Antibody Fv designs against a grapevine RING-type E3 ubiquitin transferase

The target was a RING-type E3 ubiquitin transferase from Vitis vinifera.

Target sequence: MVSKCLTKTTYHSSDQNQEEAMCTICLEEYKSKEEVGRMKNCGHEYHVGCIRKWLSMKNSCPICKAPALANGLKEE

Starting Fv, numbered sequentially along each chain (H: heavy, L: light; unprefixed residues are the target's): VH: QVQLQQSGAEVKKPGSSVKVSCKASGGTDLGYALSWVRQAPGQGLEWMGGILTLLGRANYAQKFQGRVTITADESTSTAYMELSSLRSEDTAVYYCAQVDQLTLDFEYWGKGTLVTVSS VL: SYVLTQPPSASGTPGQRVAISCSGSNSIIRRNKVHWYQQLPGAAPKLLIYSNDKRASGVPDRFSGSNSGTSASLAISRLQSEDEADYYCAAYDRSERVFVFGGGTKVTVL

Folding the sequences together gives this model.
């Protein structure tokens, strides 16, 4: 169910222009090779484990509060 | 509106432990995260640690690592801070404060709990 | 090393402008949002400015904040006697994964 809301990617540390991306669920910067879940509806990213736990409790993006499922679709 | 109710003042002997509670009331929960901040008499604010209540993950300031334990009980909407091996310099007011997930500021504070450590 | 540094005191007469600096290691002020708390005597701290420059609810517009990337600043214009308080800068240090406070600045209204 949660997998319908996410695209999974592998985080790679960017080069010199980097402020490392941070998961706002756990407040930790991503490390290279970690799995990142991108919300299909709004594009915001989190650790896959963190966003799966979040979505088990709330159907919304932690940052923008947009519904995790597209308009007209509802999944638990 | 979030209201954080803290346990009452305590007088402790050196070497003992203290456990301070912080309860969300008014029909609210602990929120995203809760921090503990202390202030010794005449001194500044000092972050001790906090807990990400959803994840149950605690983080501590290096100064308190090994002496402080922060927990949360979602069923009672109550968080706890336990400080062990107390000494006179631990005499302080201990505040809990709710952390905003987006801005990472402390908008809602408890009134504080005075802990006095004396022999 | 100490993470956030503030002057220990600042003073002004009513109507003046007072500014309080907050500095830290090269990265902490640049990488993180800085917040400011006011603590009146005998009271719990109160959020004053958040995310560098945004006023908390009910805070008068004579309070303002800024972040240049190397230093953050709180300014109090048109200083009033009720502004006599302690002021703390704070941030989440994303590299150490801890919250930090500055040492505080006692503002005295002369």

All structures and binding effects described here came from computation, not experiment.

For the first design, H:L54F + L:R31K + L:Y92I, predicted affinity fell relative to the starting Fv. H:L54 had rested against W54 and M57, L:R31 had formed a salt bridge with E29, and L:Y92 had covered M22 and L27 while hydrogen bonding to the L27 backbone. Isoleucine cannot make that side-chain bond, but the complex could not be modelled reliably, so the cause stayed open.

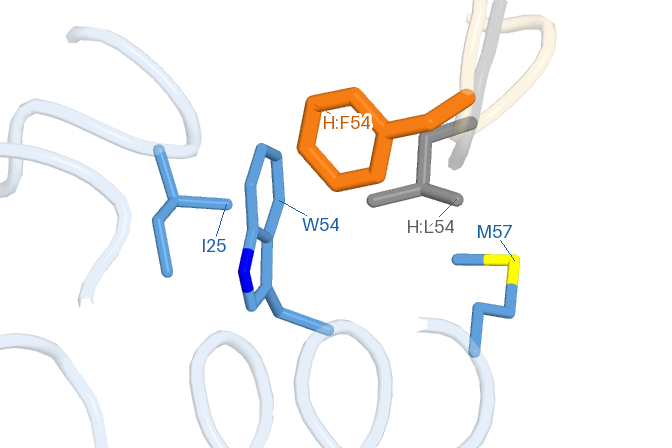
H:L54F near I25, W54 and M57, with the old side chain gray, the new one orange and target residues blue. Throughout, dashed lines are the polar contacts of just the one model drawn; only those that persist from model to model count as bonds in the text.

H:L102I + L:Y92L made the Fv a poorer predicted binder than the current lead, still the starting design. H:L102 had only grazed P62 and I63, so giving up the ring and hydroxyl of L:Y92 seemed the likelier cost. Again, no dependable pose emerged.

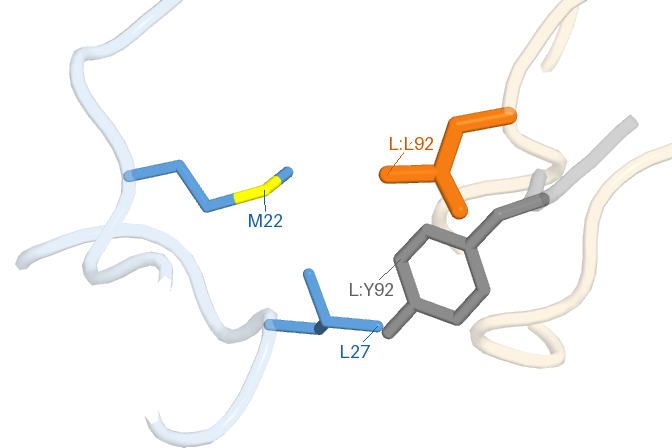
L:Y92L near M22 and L27.

L:Y92L + L:F99Y was predicted to be affinity-reducing. L:F99 had lain at the edge of L27, and the new contacts were too uncertain to read. The recurrence of L:Y92L with a different partner suggested that an aliphatic side chain was a poor stand-in for this tyrosine.

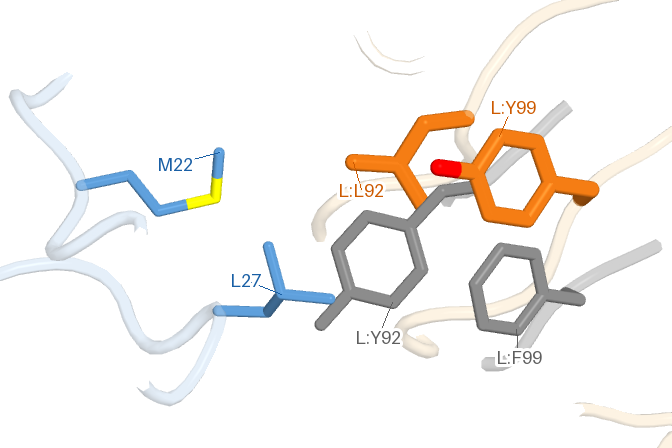
L:Y92L + L:F99Y near M22 and L27.

The computed verdict on H:T28D + H:G31L was a gain, and it became the current lead. Neither CDR-H1 position held a consistent target contact before or after, so the contacts offered no explanation. Replacing a flexible glycine may have altered the loop's preferred shape.

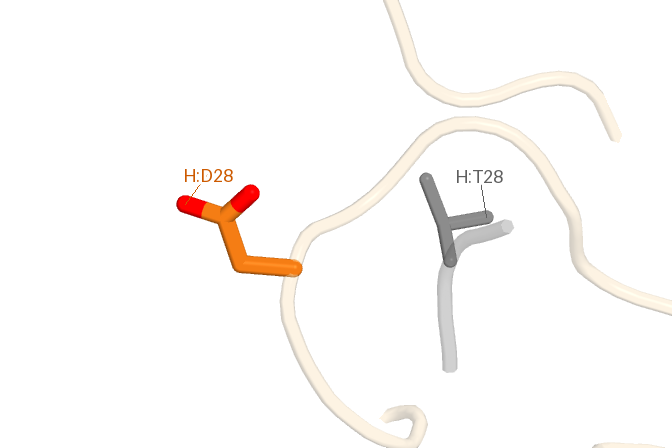
H:T28D, with the old binder overlaid on the new pose and no target residue near enough to draw.

With H:L52F + H:L102W + H:L104S, predicted affinity dropped below that of the current lead. H:F52 kept the leucine's contacts with C26 and L27, and H:W102 reached T24 as well as I63. However, H:S104 only brushed M22 and L27, where leucine had sat firmly against L27, and H:Q101 lost its hydrogen bond to the T24 backbone. The bulkier rings apparently did not make up for thinner nonpolar cover of L27.

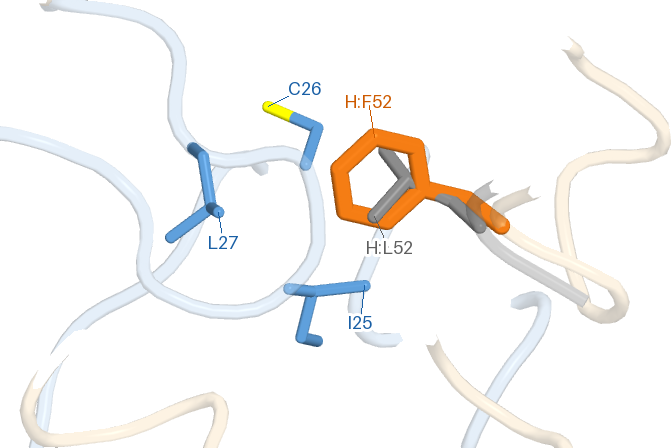
H:L52F near I25, C26 and L27.

H:D28T + H:G56E gave a predicted binder about equivalent to the current lead, which was retained. Neither position engaged the target in either form. Since threonine returned without evident cost, H:G31L was probably the useful half of the earlier pair, although H:G56E kept this from being a clean test.

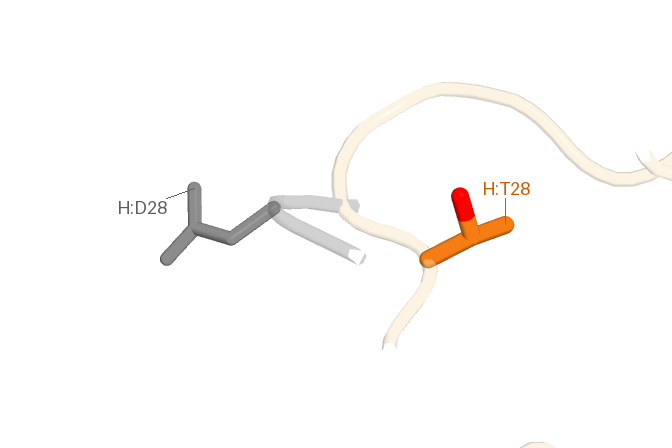
H:D28T, with the old binder overlaid on the new pose and no target residue within drawing range.

H:L55E + H:L104W + L:R94K came out as strongly affinity-reducing in the prediction. H:L55 had lain against I25 and C26, H:L104 against L27, and L:R94 against M22 and E29, with a hydrogen bond to the E20 backbone. No trustworthy pose remained. A carboxylate on a nonpolar patch, an oversized ring and the loss of arginine's hydrogen-bonding reach were all plausible causes.

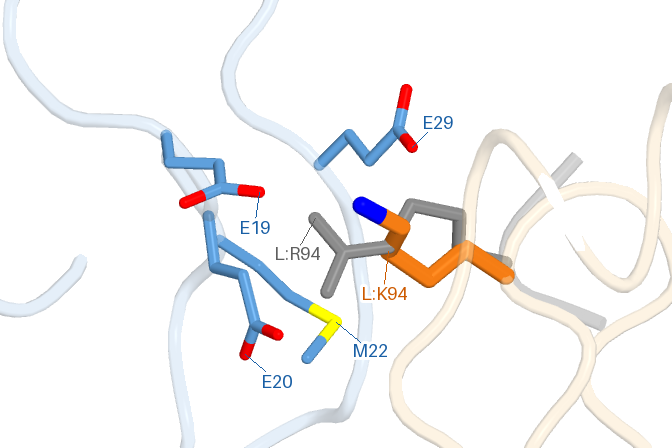
L:R94K near E19, E20, M22 and E29.

For L:Y92H + L:F99Y, the computed verdict was a loss. Histidine kept only a glancing contact with L27, giving up M22 and the backbone hydrogen bond, while L:Y99 lost the phenylalanine's slight contact with L27. The smaller, more polar ring at L:92 seemed unable to span what tyrosine had covered.

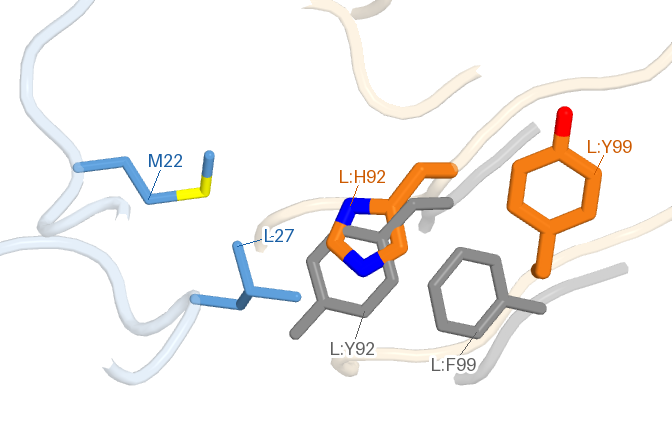
L:Y92H + L:F99Y near M22 and L27.

For H:L52F + H:L54M + L:R31Y, predicted affinity fell steeply. H:M54 preserved the contacts with W54 and M57 and made a backbone hydrogen bond to K53. H:F52 held L27 but lost C26, and L:Y31 traded the E29 salt bridge for a faint contact with E19. Removing a positive charge beside these glutamates probably hurt, as may the bulk at H:52.

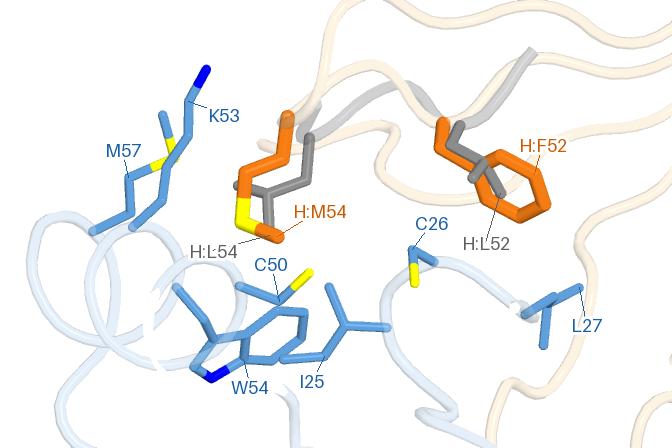
H:L54M + H:L52F near I25, C26, L27, C50, K53, W54 and M57.

H:D29F + H:Y32G + H:D100G left the Fv about as good a predicted binder as the current lead, which stayed. The H:D29 salt bridge to K58, the H:Y32 contact with W54 and the H:Q101 bond to T24 disappeared; H:100 made no contact either way. Meanwhile H:L30 settled against M57, and H:L31 against W54 and P62, so the neighboring leucines appeared to compensate.

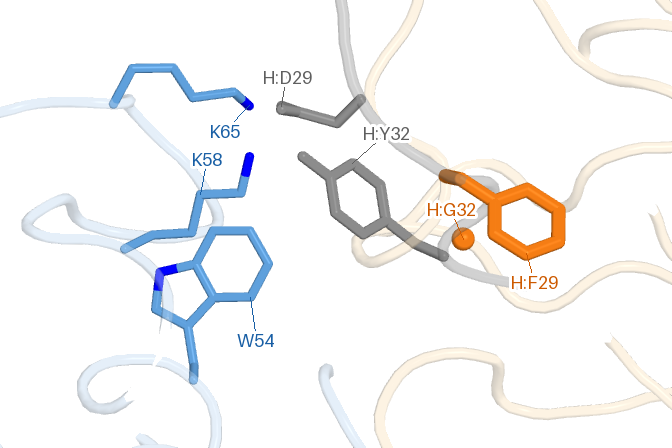
H:Y32G + H:D29F near W54, K58 and K65.

L:R31K + L:R97G was modelled as affinity-neutral and was not kept. L:K31 left E29 to lie against E19, making a backbone hydrogen bond there, and L:G97 abandoned the arginine's packing and salt bridge with E28. H:D29 gained a salt bridge to K65. These particular ion pairs seemed replaceable, perhaps because H:R57 and L:R94 still supplied positive charge nearby.

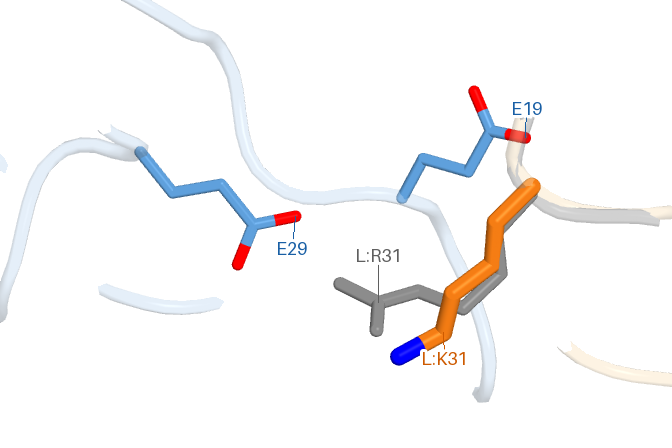
L:R31K near E19 and E29.

The prediction for H:L52V + H:L54Y + L:Y92F was a loss. H:V52 merely skimmed I25 and L27, whereas leucine had pressed against C26 and L27. L:F92 still covered M22 and L27 but lacked the hydroxyl for the backbone bond, and H:Q101 exchanged its T24 bond for contact with P62. H:Y54 extended its contacts to I25 and K53, and H:Y32 bonded to the T24 and I25 backbone, yet these additions apparently did not offset the losses.

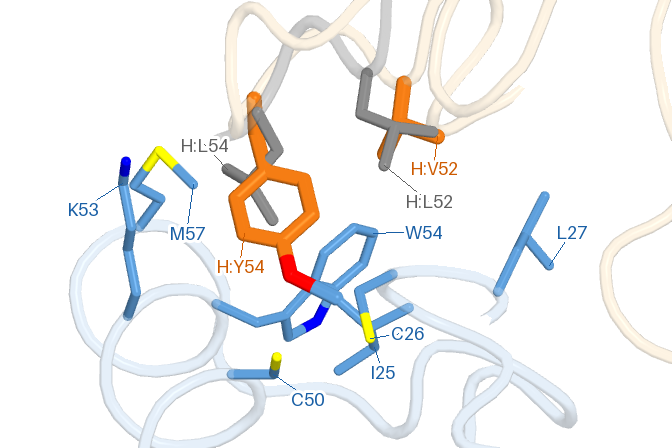
H:L54Y + H:L52V near I25, C26, L27, C50, K53, W54 and M57.

With H:L30S + H:L52I + H:L102V, predicted affinity rose, giving a new current lead. H:I52 added I25 to the C26 and L27 contacts, H:V102 kept hold of I63, and H:30 remained off the target. Isoleucine may have fitted this nonpolar stretch better than the shorter valine or bulkier phenylalanine, though its share of the gain was not isolated.

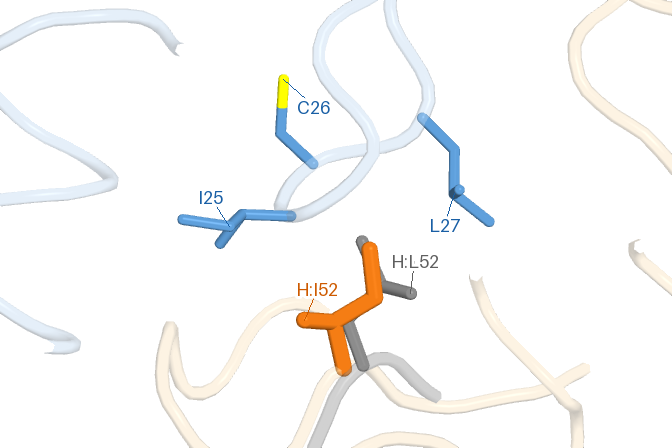
H:L52I near I25, C26 and L27.

H:Y32A + L:N32A + L:K33S produced a predicted binder on a par with the current lead and was set aside. H:A32 lost the tyrosine's contact with W54, but H:S30 and H:L31 moved against that residue, and H:L31 also reached P62. L:A32 grazed E19, while L:33 stayed clear of the target. Once more, neighbors seemed able to cover for H:Y32.

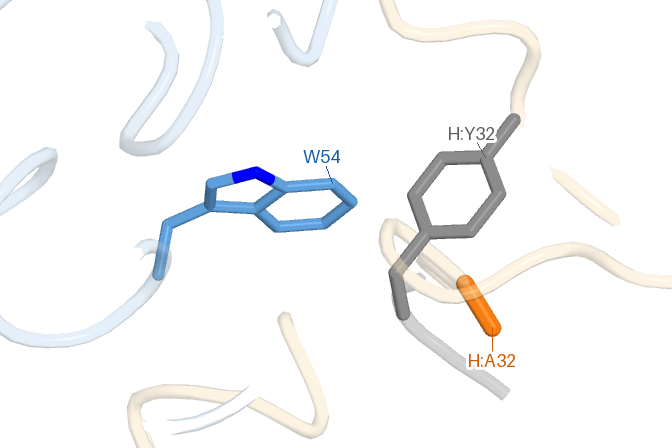
H:Y32A near W54.

H:D29F + H:L104V + L:F99W was predicted to be affinity-enhancing and became the current lead. The substituted positions did not explain why: H:29 lost a marginal contact with K58, L:99 lost one with L27, and H:V104 only brushed M22 and L27 where leucine had sat snugly on L27. H:I52 also released L27. H:L31, however, gained W54 and K58, so the benefit may have come indirectly through CDR-H1.

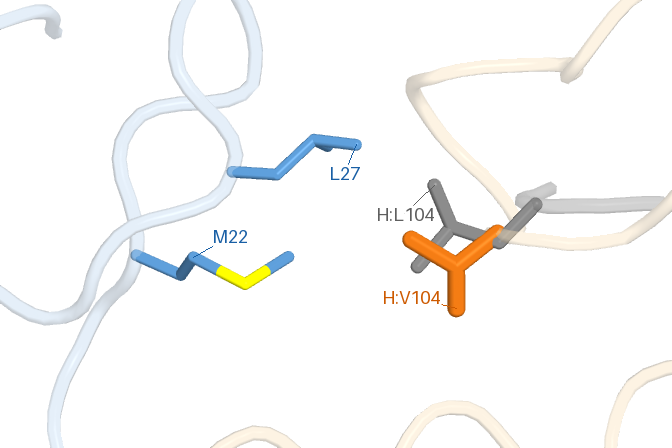
H:L104V near M22 and L27.

The computed verdict on H:S30Y + L:R94D was a loss. L:R94 had formed salt bridges with E19 and E29 and a hydrogen bond to the E20 backbone. Aspartate still met M22 and E29 but lost those bonds and placed a negative charge beside E29, the likeliest cost. H:Y30 gave up a slight contact with M57. H:I52 regained L27 and H:R57 bonded to the C26 backbone, without rescuing the design.

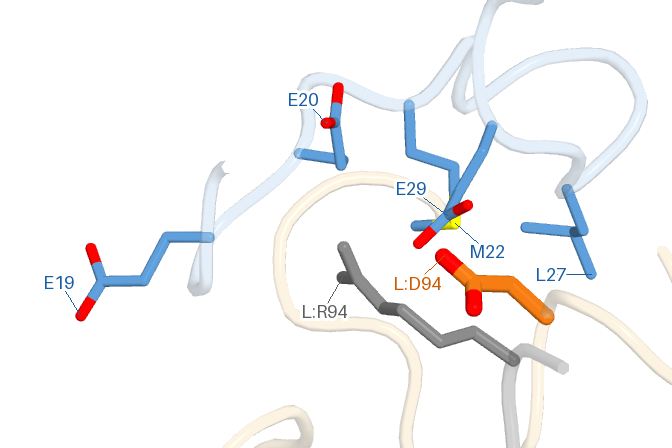
L:R94D near E19, E20, M22, L27 and E29.

For H:Q101T + H:V102S, predicted affinity stayed about level, and the current lead stood. Glutamine had bonded to the T24 and I25 backbone and rested on L27. Threonine made a backbone bond to T24, lay against W54 and P62, and bonded to K65 and the P62 backbone. H:S102 kept I63, and H:V104 closed onto L27. One polar network had apparently been swapped for another of similar worth.

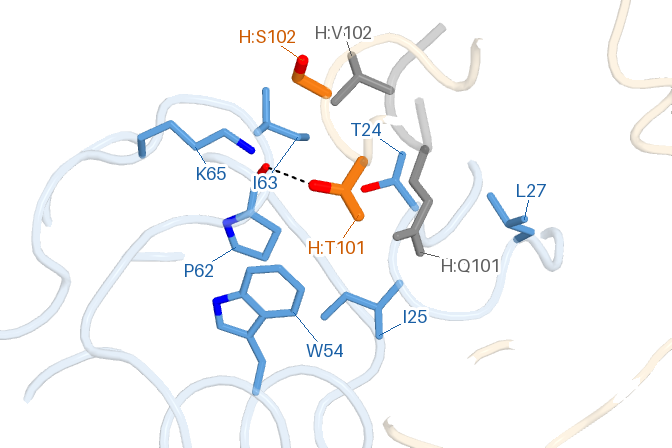
H:Q101T + H:V102S near T24, I25, L27, W54, P62, I63 and K65.

H:A33V + H:T53I made the Fv a better predicted binder and took over as the current lead. H:V33 just reached L27, which alanine had not, H:53 remained off the target, and H:Q101 lost its contact with L27. These small changes did not account for the gain; the larger nonpolar side chains may have steadied the loops from behind.

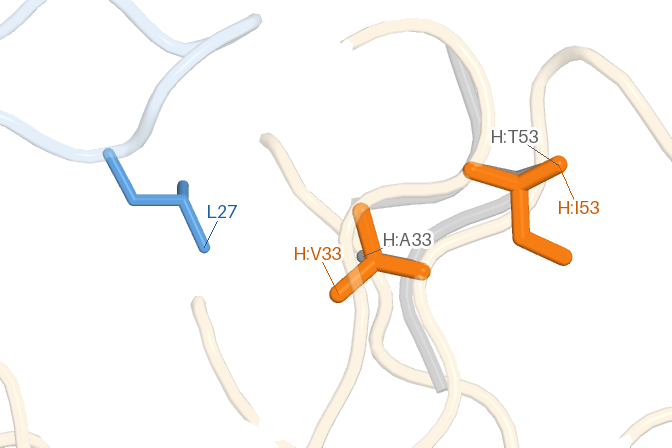
H:A33V + H:T53I near L27.

That design was the best overall, with a confidently modelled interface and a far better predicted standing than the start. It carried H:T28D + H:D29F + H:L30S + H:G31L + H:A33V + H:L52I + H:T53I + H:L102V + H:L104V + L:F99W.

Final sequence: VH: QVQLQQSGAEVKKPGSSVKVSCKASGGDFSLYVLSWVRQAPGQGLEWMGGIIILLGRANYAQKFQGRVTITADESTSTAYMELSSLRSEDTAVYYCAQVDQVTVDFEYWGKGTLVTVSS VL: SYVLTQPPSASGTPGQRVAISCSGSNSIIRRNKVHWYQQLPGAAPKLLIYSNDKRASGVPDRFSGSNSGTSASLAISRLQSEDEADYYCAAYDRSERVWVFGGGTKVTVL

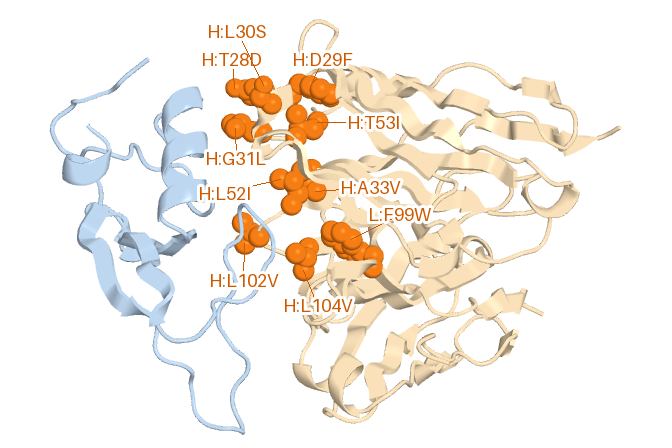
The final complex, with the target pale blue, the binder pale orange and side chains that differ from the start shown as orange spheres.

The predictions favored medium-sized aliphatic side chains on the target's nonpolar surfaces: H:I52 and H:L55 at C26, H:L54 at K53 and W54, H:L31 at W54, M57 and K58, and H:V102 at I63. Aromatic rings served around L27, where L:W99 made contact in the final model and L:Y92 both covered M22 and L27 and bonded to the backbone. Every design that replaced L:Y92 fared worse. For the acidic residues, the predictions favored arginines, with L:R31 and L:R94 at E29 and H:R57 and L:R97 at E28, although L:R31K + L:R97G was tolerated. H:101 appeared to need a polar side chain, with glutamine binding the T24 and I25 backbone and threonine offering an alternative.

Besides replacing L:Y92, the predictions argued against an acid at L:94 or H:55, aromatic rings at H:52, H:54 or L:31, valine at H:52, and serine or tryptophan at H:104. Because substitutions always came in groups, these remained inferences. The favored route was to keep the light chain's tyrosine and positive charges while adjusting nonpolar side chains in the heavy-chain loops, including positions that made little or no contact with the target.